Q: What is the target, and where is its site?

A: It is an actinomycete Lon protease, possibly just one domain. The site spans strands, loops and helices. All structures and binding effects here are model predictions, not laboratory measurements.

Q: The target sequence is: MSDTLPMFPLGTVLFPGVSVPLTVFEDRYRALVHHLLRIEDPIQRVFGTVGIRDGYELGDHGAQSLYRTGVKVLLTEVEPHADGTFSVVAVGLERIELGELDTSGLFPVGHIESRPEPEDDVDPVLLERARSTFTAYRAALAELRADPYSGALPRDPSYLSWTLAACAPLPMPQRQSLLEADNASERLLLVSDLLQGELQAMNVIPSLPATDVARDRWSPN

The starting minibinder is: MTMKEYLEMLESKGFDPNVADQIYAIGKDHVVVFASKLIGKRWRRYILIFIDDKLRFAVRQNKN

Here is the predicted structure of the unmutated complex.
């Protein structure tokens, strides 16, 4: 029996362990929140997320518009507002694959399969490179503005790979590639290379005004 | 909460305190921690979610 899950396509890519605040305005996603709240056991208030591909509108949920690897998330907080909208918090749990998407009901429902990550033996040199690159990146951020990161990084290679992916201020296709990596080694290699690119861009033009819409988690280039 | 207090709470709930460096806070509104717990003969990975310094959710990863 295939699993089904309410689906909330997003304009961003989430990762296991990441908390994300969402503002829920659309009637279909308000209905999704109401559905979750009727579930008695709060730990079962789960839904799926997938990114919307570049070049498609946020409301476009056709088969070609969505990435197929996404994240199952847990609804951890809900604040209803007087106008019927919600502010919610969700936490990423595990990677999923989206099959068919049924949009005939009150909110989208997807057929999903779990996509667990195989165990792998990560090269210690790769671990050191990833950690050193992130440390350099944080130091560069601190010179431009306050360092937004706190706490120690995980020692476990898999948890480290997800943490670094979540912290990297990357465009959606690159974030999606990190989510789709087959194992921790592949994700760590990719995120290290991407952070090196961000670090180099910051060092070349560290004081230029933003040329794009400002983002909270990365400096102007 | 201090790191020592998180470790004591985790140990009281059966998580191995010797994996303290796998306890990491991420996210703006929550403290989200990765941790492992020995159940039978296998280590099981968990996402632990603290809200207001209380463990509110412990979600087992890699189900079965």
């Amino acid at each position: 029996m295939s699993d089904t899950l309410p689906m909330f396509p997003l304009g961003t890519v989430l990762f296991p362990g990441v908390s994300v605040p969402l503002t829920v305005f659309e009637d279909r996603y308000r209905a999704l929140v109401h559905h979750l709240l009727r579930i008695e056991d709060p730990i079962q208030r789960v839904f799926g997320t997938v990114g919307i591909r570049d070049g498609y509108e946020l409301g476009d949920h056709g088969a070609q518009s969505l990435y197929r690897t996404g994240v199952k998330v847990l609804l951890t907080e809900v604040e209803p507002h007087a106008d019927g909208t919600f502010s919610v918090v969700a936490v990423g749990l595990e990677r999923i694959e989206l099959g068919e998407l049924d949009t005939s009901g009150l909110f989208p429902v997807g057929h999903i399969e779990s996509r667990p990550e195989p165990e792998d033996d990560v090269d210690p040199v790769l671990l050191e490179r990833a950690r050193s690159t992130f440390t350099a990146y944080r130091a560069a951020l601190a010179e431009l503005r306050a360092d937004p990161y706190s706490g120690a990084l995980p020692r476990d290679p898999s948890y480290l790979s997800w943490t670094l992916a979540a912290c990297a201020p990357l465009p959606m296709p690159q974030r999606q590639s990190l989510l789709e990596a087959d194992n921790a080694s592949e994700r760590l290699l990719l995120v290290s290379d991407l952070l090196q690119g961000e670090l180099q861009a910051m060092n070349v033009i560290p004081s230029l005004p933003a040329t794009d819409v400002a983002r909270d988690r990365w400096s102007p280039n | 909460m201090t790191m020592k207090e998180y470790l004591e709470m985790l140990e009281s709930k059966g998580f191995d305190p010797n994996v303290a460096d796998q306890i990491y806070a991420i996210g703006k509104d929550h403290v989200v921690v990765f941790a492992s717990k020995l159940i039978g003969k296998r280590w099981r990975r968990y996402i632990l979610i603290f809200i207001d310094d209380k463990l509110r959710f412990a979600v087992r990863q890699n189900k079965n």

How do they meet?

A: Binder strands lay hydrophobic side chains against target Val91, Leu93 and Tyr159, with salt bridges nearby. Every edit is on the binder.

Q: What happens with Tyr24→Ile and Phe34→Leu?

A: Predicted affinity decreases. The binder shifts, position 24 loosens against target Thr163, and Leu34 keeps target Tyr159 but loses Pro16 and Gly17. The smaller side chains may fill this surface less well.

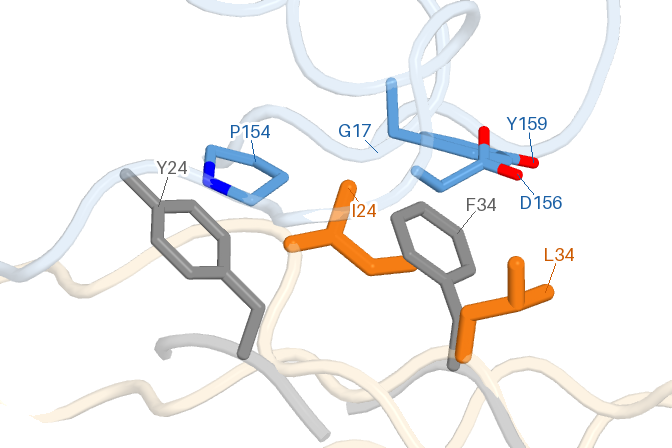
Tyr24→Ile and Phe34→Leu by target Gly17 and Tyr159, with old side chains gray, new ones orange and target residues blue. Each close-up shows one of several predicted models, with close polar atoms joined by dashes; the discussion ignores those that don't recur across predictions.

Q: And Tyr24→Phe with Lys28→Ala?

A: The pair is predicted to be tolerated, without real gain. Phe24 keeps target Thr163 and adds neighbors including Phe134 and Tyr149, while Lys28 had no stable contact to lose. Binder Gln61 loses a hydrogen bond, perhaps offsetting the packing. The start remains the current lead.

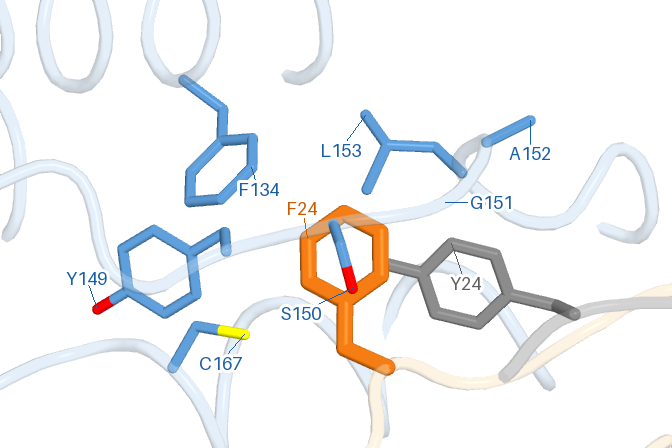
Tyr24→Phe by target Phe134, Tyr149 and Leu153.

Q: What about Ile26→Ala and Arg42→Lys?

A: Predicted affinity increases greatly, making this the current lead. Neither old residue held a contact; Ala26 only grazes target Ser19, Pro21 and Val89, and Lys42 grazes Glu119. The benefit may be indirect: the binder repositions, and its Asp16 gains a salt bridge and backbone hydrogen bond with target Arg155.

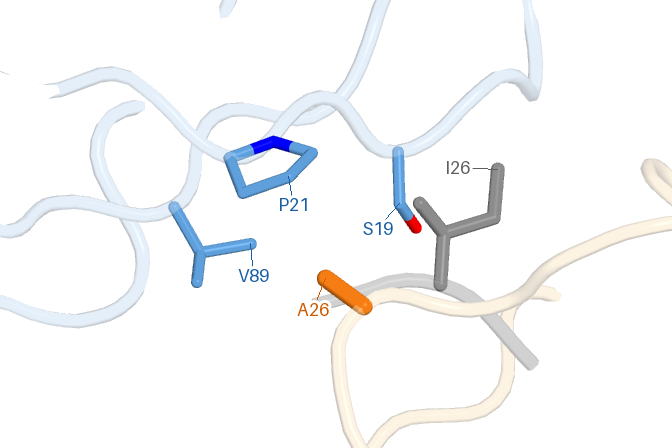
Ile26→Ala by target Ser19, Pro21 and Val89.

Q: How do Asp21→Arg and Arg45→Val fare?

A: They are predicted to be very damaging. Position 21 goes from light contact to a hydrogen bond with target Ser19's backbone, but Val45 cannot keep arginine's salt bridges to target Glu119 and Asp156. Losing that charge pairing probably outweighs the gain.

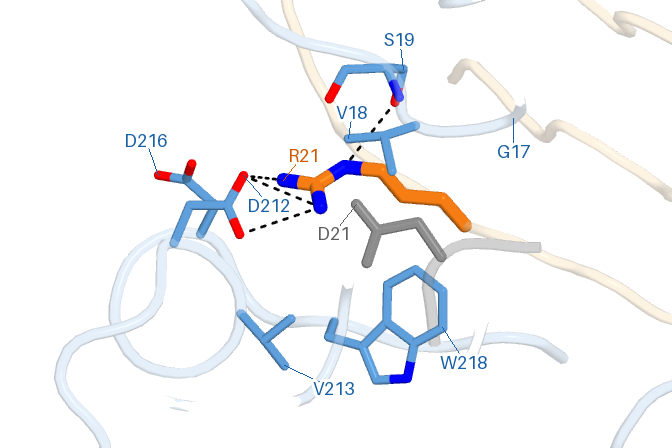
Asp21→Arg by target Val18, Ser19 and Trp218.

Q: What follows from Gln22→Phe, Ile23→Met and Arg45→Tyr?

A: Predicted affinity decreases sharply, and the binder moves. Phe22 trades a hydrogen bond to target Ala152 for packing on Thr163 and Cys167, and Met23 loosens against target Tyr149. Tyr45 hydrogen-bonds to target Glu119, but the salt bridges disappear, again suggesting that the charge matters.

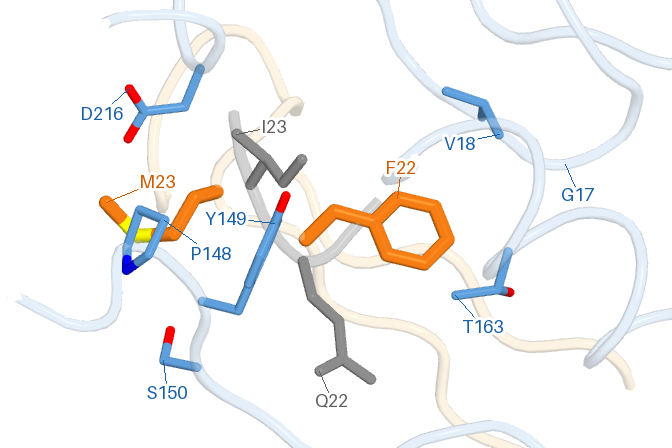
Gln22→Phe and Ile23→Met by target Tyr149 and Thr163.

Q: Consider Asp29→Pro, Val32→Ser and Ile49→Leu.

A: The set is predicted to be severely damaging, leaving no reliable placement. Asp29 had no stable contact, but Val32 and Ile49 both covered target Val91. Serine may be too polar there, and proline could disrupt its strand.

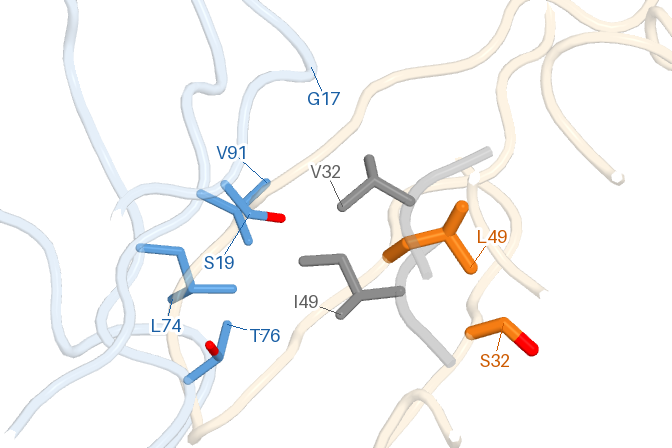
Val32→Ser and Ile49→Leu by target Gly17, Thr76 and Val91.

Q: What do Phe34→Glu and Asn62→Asp do?

A: Predicted affinity decreases steeply, and the binding position becomes uncertain. Phe34 lay against target Pro16, Gly17, Tyr159 and Trp162, where burying a charge is probably costly. Asn62, in a loop, had no lasting contact.

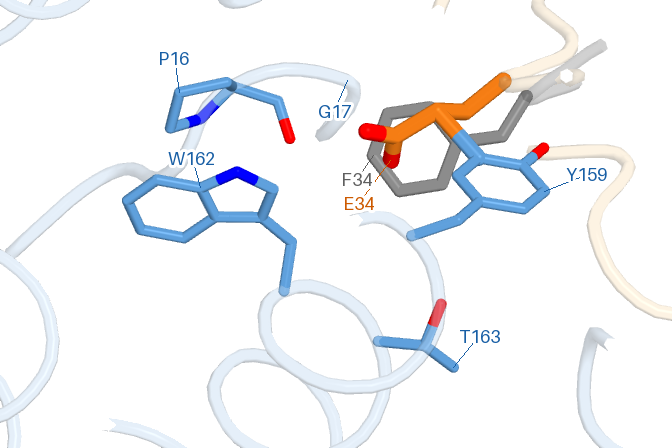
Phe34→Glu by target Pro16, Tyr159 and Trp162.

Q: And Gln22→Arg, Ala26→Ile and Ala35→Ser?

A: Together they are predicted to be highly damaging. Arg22 swaps the hydrogen bond to target Ala152 for contact with Pro154 and Tyr159. Ile26 reaches target Leu74 and Thr76, while position 35 still skims Tyr159. The binder shifts, perhaps because the larger loop residue undoes the earlier seating.

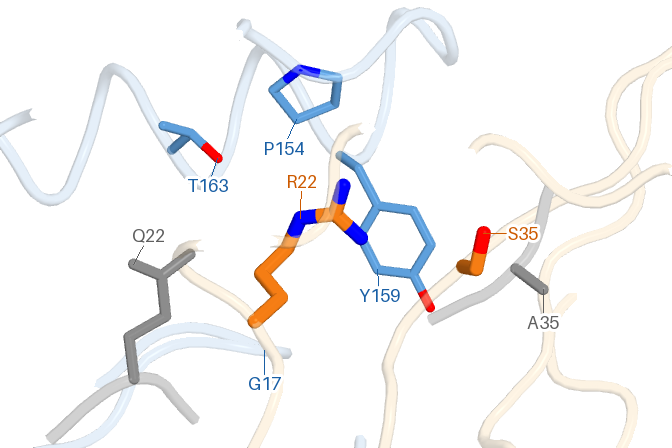
Gln22→Arg and Ala35→Ser by target Pro154 and Tyr159.

Q: What about Asp21→Glu with Lys42→Pro?

A: Predicted affinity decreases greatly, with no dependable arrangement. The slight old contacts, Asp21 near target Ser19 and Lys42 near Glu119, don't explain this. Proline, lacking a backbone NH, may disturb its strand.

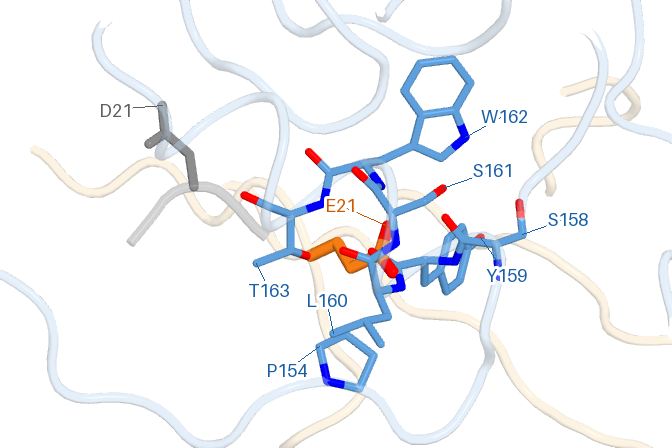
Asp21→Glu by target Tyr159, Trp162 and Thr163.

Q: How does Gln22→Lys with Phe34→Gln turn out?

A: This trial is predicted to be tolerated, though the current lead stays. Lys22 gives up the bond to target Ala152. Gln34 loses target Gly17 and Trp162 but keeps Tyr159 and hydrogen-bonds to Thr163 and the Pro16 backbone. A neutral amide can apparently compensate for the ring.

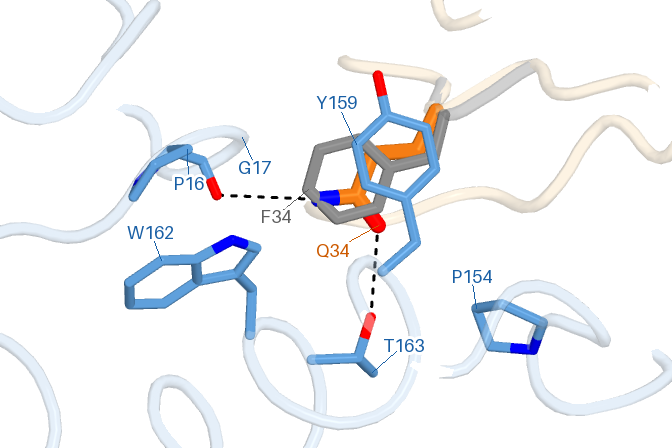
Phe34→Gln by target Pro16, Tyr159 and Thr163.

Q: What comes of Phe15→Val, Val32→Met and Lys42→Glu?

A: They are predicted to be strongly damaging, and no trustworthy complex emerges. Phe15 only brushed target Arg155. Methionine may crowd target Gly17 and Val91, where valine fitted, and Glu42 could repel target Glu119.

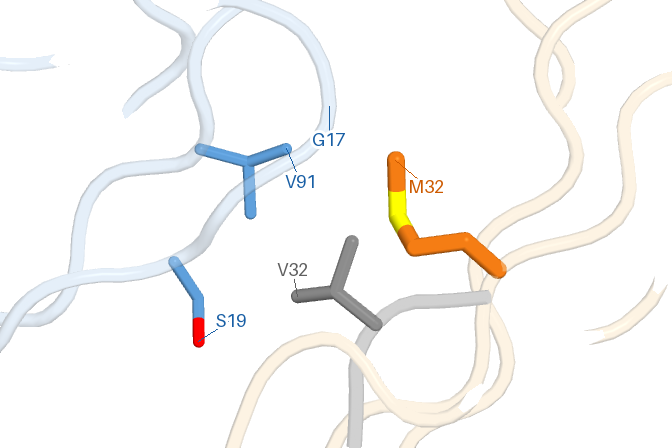
Val32→Met by target Gly17, Ser19 and Val91.

Q: And Ala35→Glu with Phe57→Tyr?

A: Predicted affinity decreases sharply, with the placement unresolved. Phe57 nestled among target Pro42, Ile43, Leu74 and Thr76, a largely nonpolar patch that may reject a hydroxyl. Glu35 also puts charge where alanine skimmed target Tyr159.

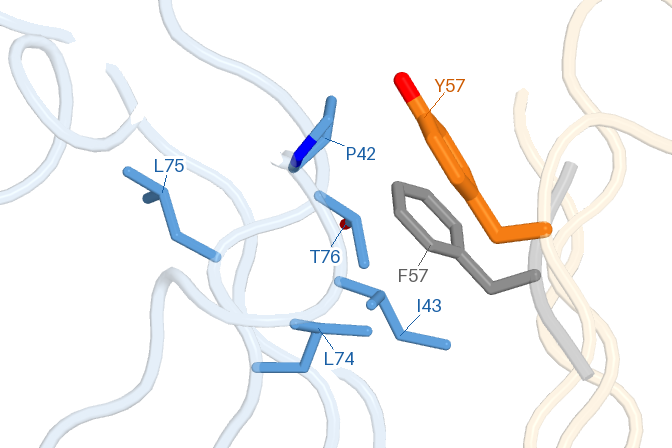
Phe57→Tyr by target Pro42, Ile43 and Leu74.

Q: What happens with Ala58→Lys, Val59→Ile and Gln61→Met?

A: The set is predicted to be advantageous and becomes the current lead. Position 58 still grazes target Ile43, and Ile59 keeps Ile43 but loses Leu93. Met61 rests against target Leu93 and Glu94, whereas glutamine made only glancing contact. That nonpolar reach may help, though no edit is isolated.

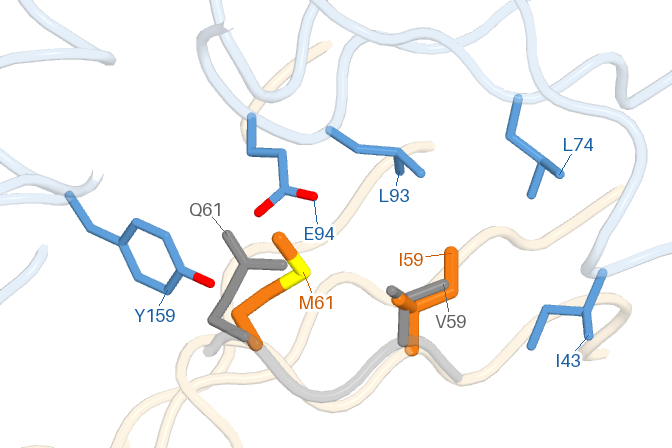
Gln61→Met and Val59→Ile by target Ile43, Leu93 and Glu94.

Q: How about Asn18→Gly, Arg56→Lys and Phe57→Leu?

A: Predicted affinity decreases greatly. Gly18 loosens against target Pro154, and Lys56 loses arginine's salt bridge to target Glu77. Leu57 only brushes target Ile43 and Leu74, apparently underfilling the patch the ring covered.

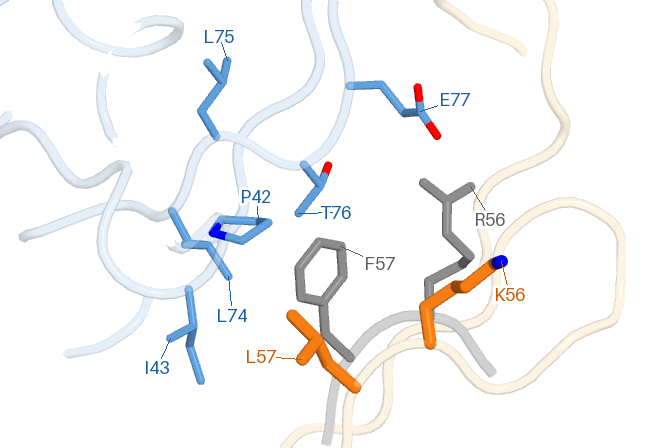
Phe57→Leu and Arg56→Lys by target Ile43, Leu74 and Glu77.

Q: And Phe15→Ala, Val32→Ile and Phe34→His?

A: These are predicted to be very damaging. Ala15 loses a faint contact with target Arg155, and Ile32 trades target Gly17 for Ser19. His34 hydrogen-bonds to target Gly17 but loses Pro16 and Trp162. The binder shifts and its Asp16 loses the hydrogen bond to target Arg155, which may contribute.

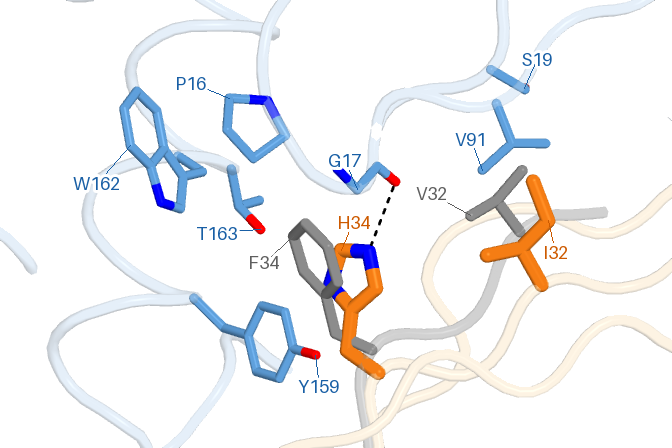
Phe34→His and Val32→Ile by target Gly17, Val91 and Tyr159.

Q: Which design is best overall?

A: The one carrying Ile26→Ala, Arg42→Lys, Ala58→Lys, Val59→Ile and Gln61→Met. Its interface is confidently modelled, and its predicted affinity is far above the start's.

Its sequence is: MTMKEYLEMLESKGFDPNVADQIYAAGKDHVVVFASKLIGKKWRRYILIFIDDKLRFKIRMNKN

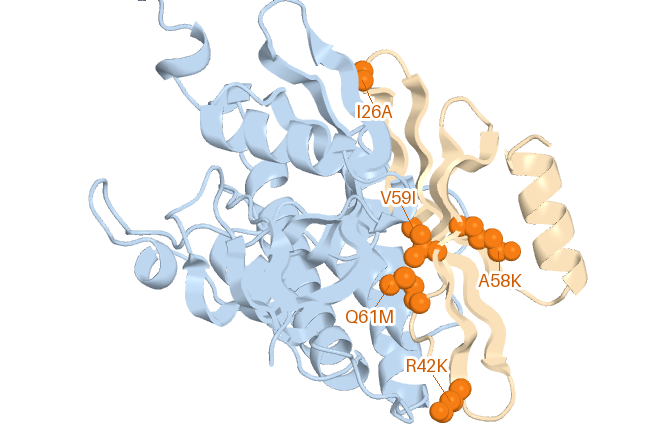
The whole final complex, with the target pale blue, the binder pale orange and side chains differing from the start as orange spheres.

Q: What does this target want from a binder?

A: The predictions favor a close-fitting hydrophobic face: binder Val32 and Ile49 over target Val91, Phe57 against target Ile43 and Leu74, and Met61 by target Leu93. Binder position 34, against target Tyr159, suits phenylalanine or a hydrogen-bonding glutamine.

They also favor complementary charges: binder Asp16 with target Arg155, binder Arg45 with target Glu119 and Asp156, and binder Arg56 with target Glu77. A small residue at binder position 26 may help the seating.

They disfavor strand prolines, acids at binder positions 34, 35 or 42, removing the charge at 45, and replacing Val32 or Phe57. Because the edits come in groups, each single-position preference remains an inference.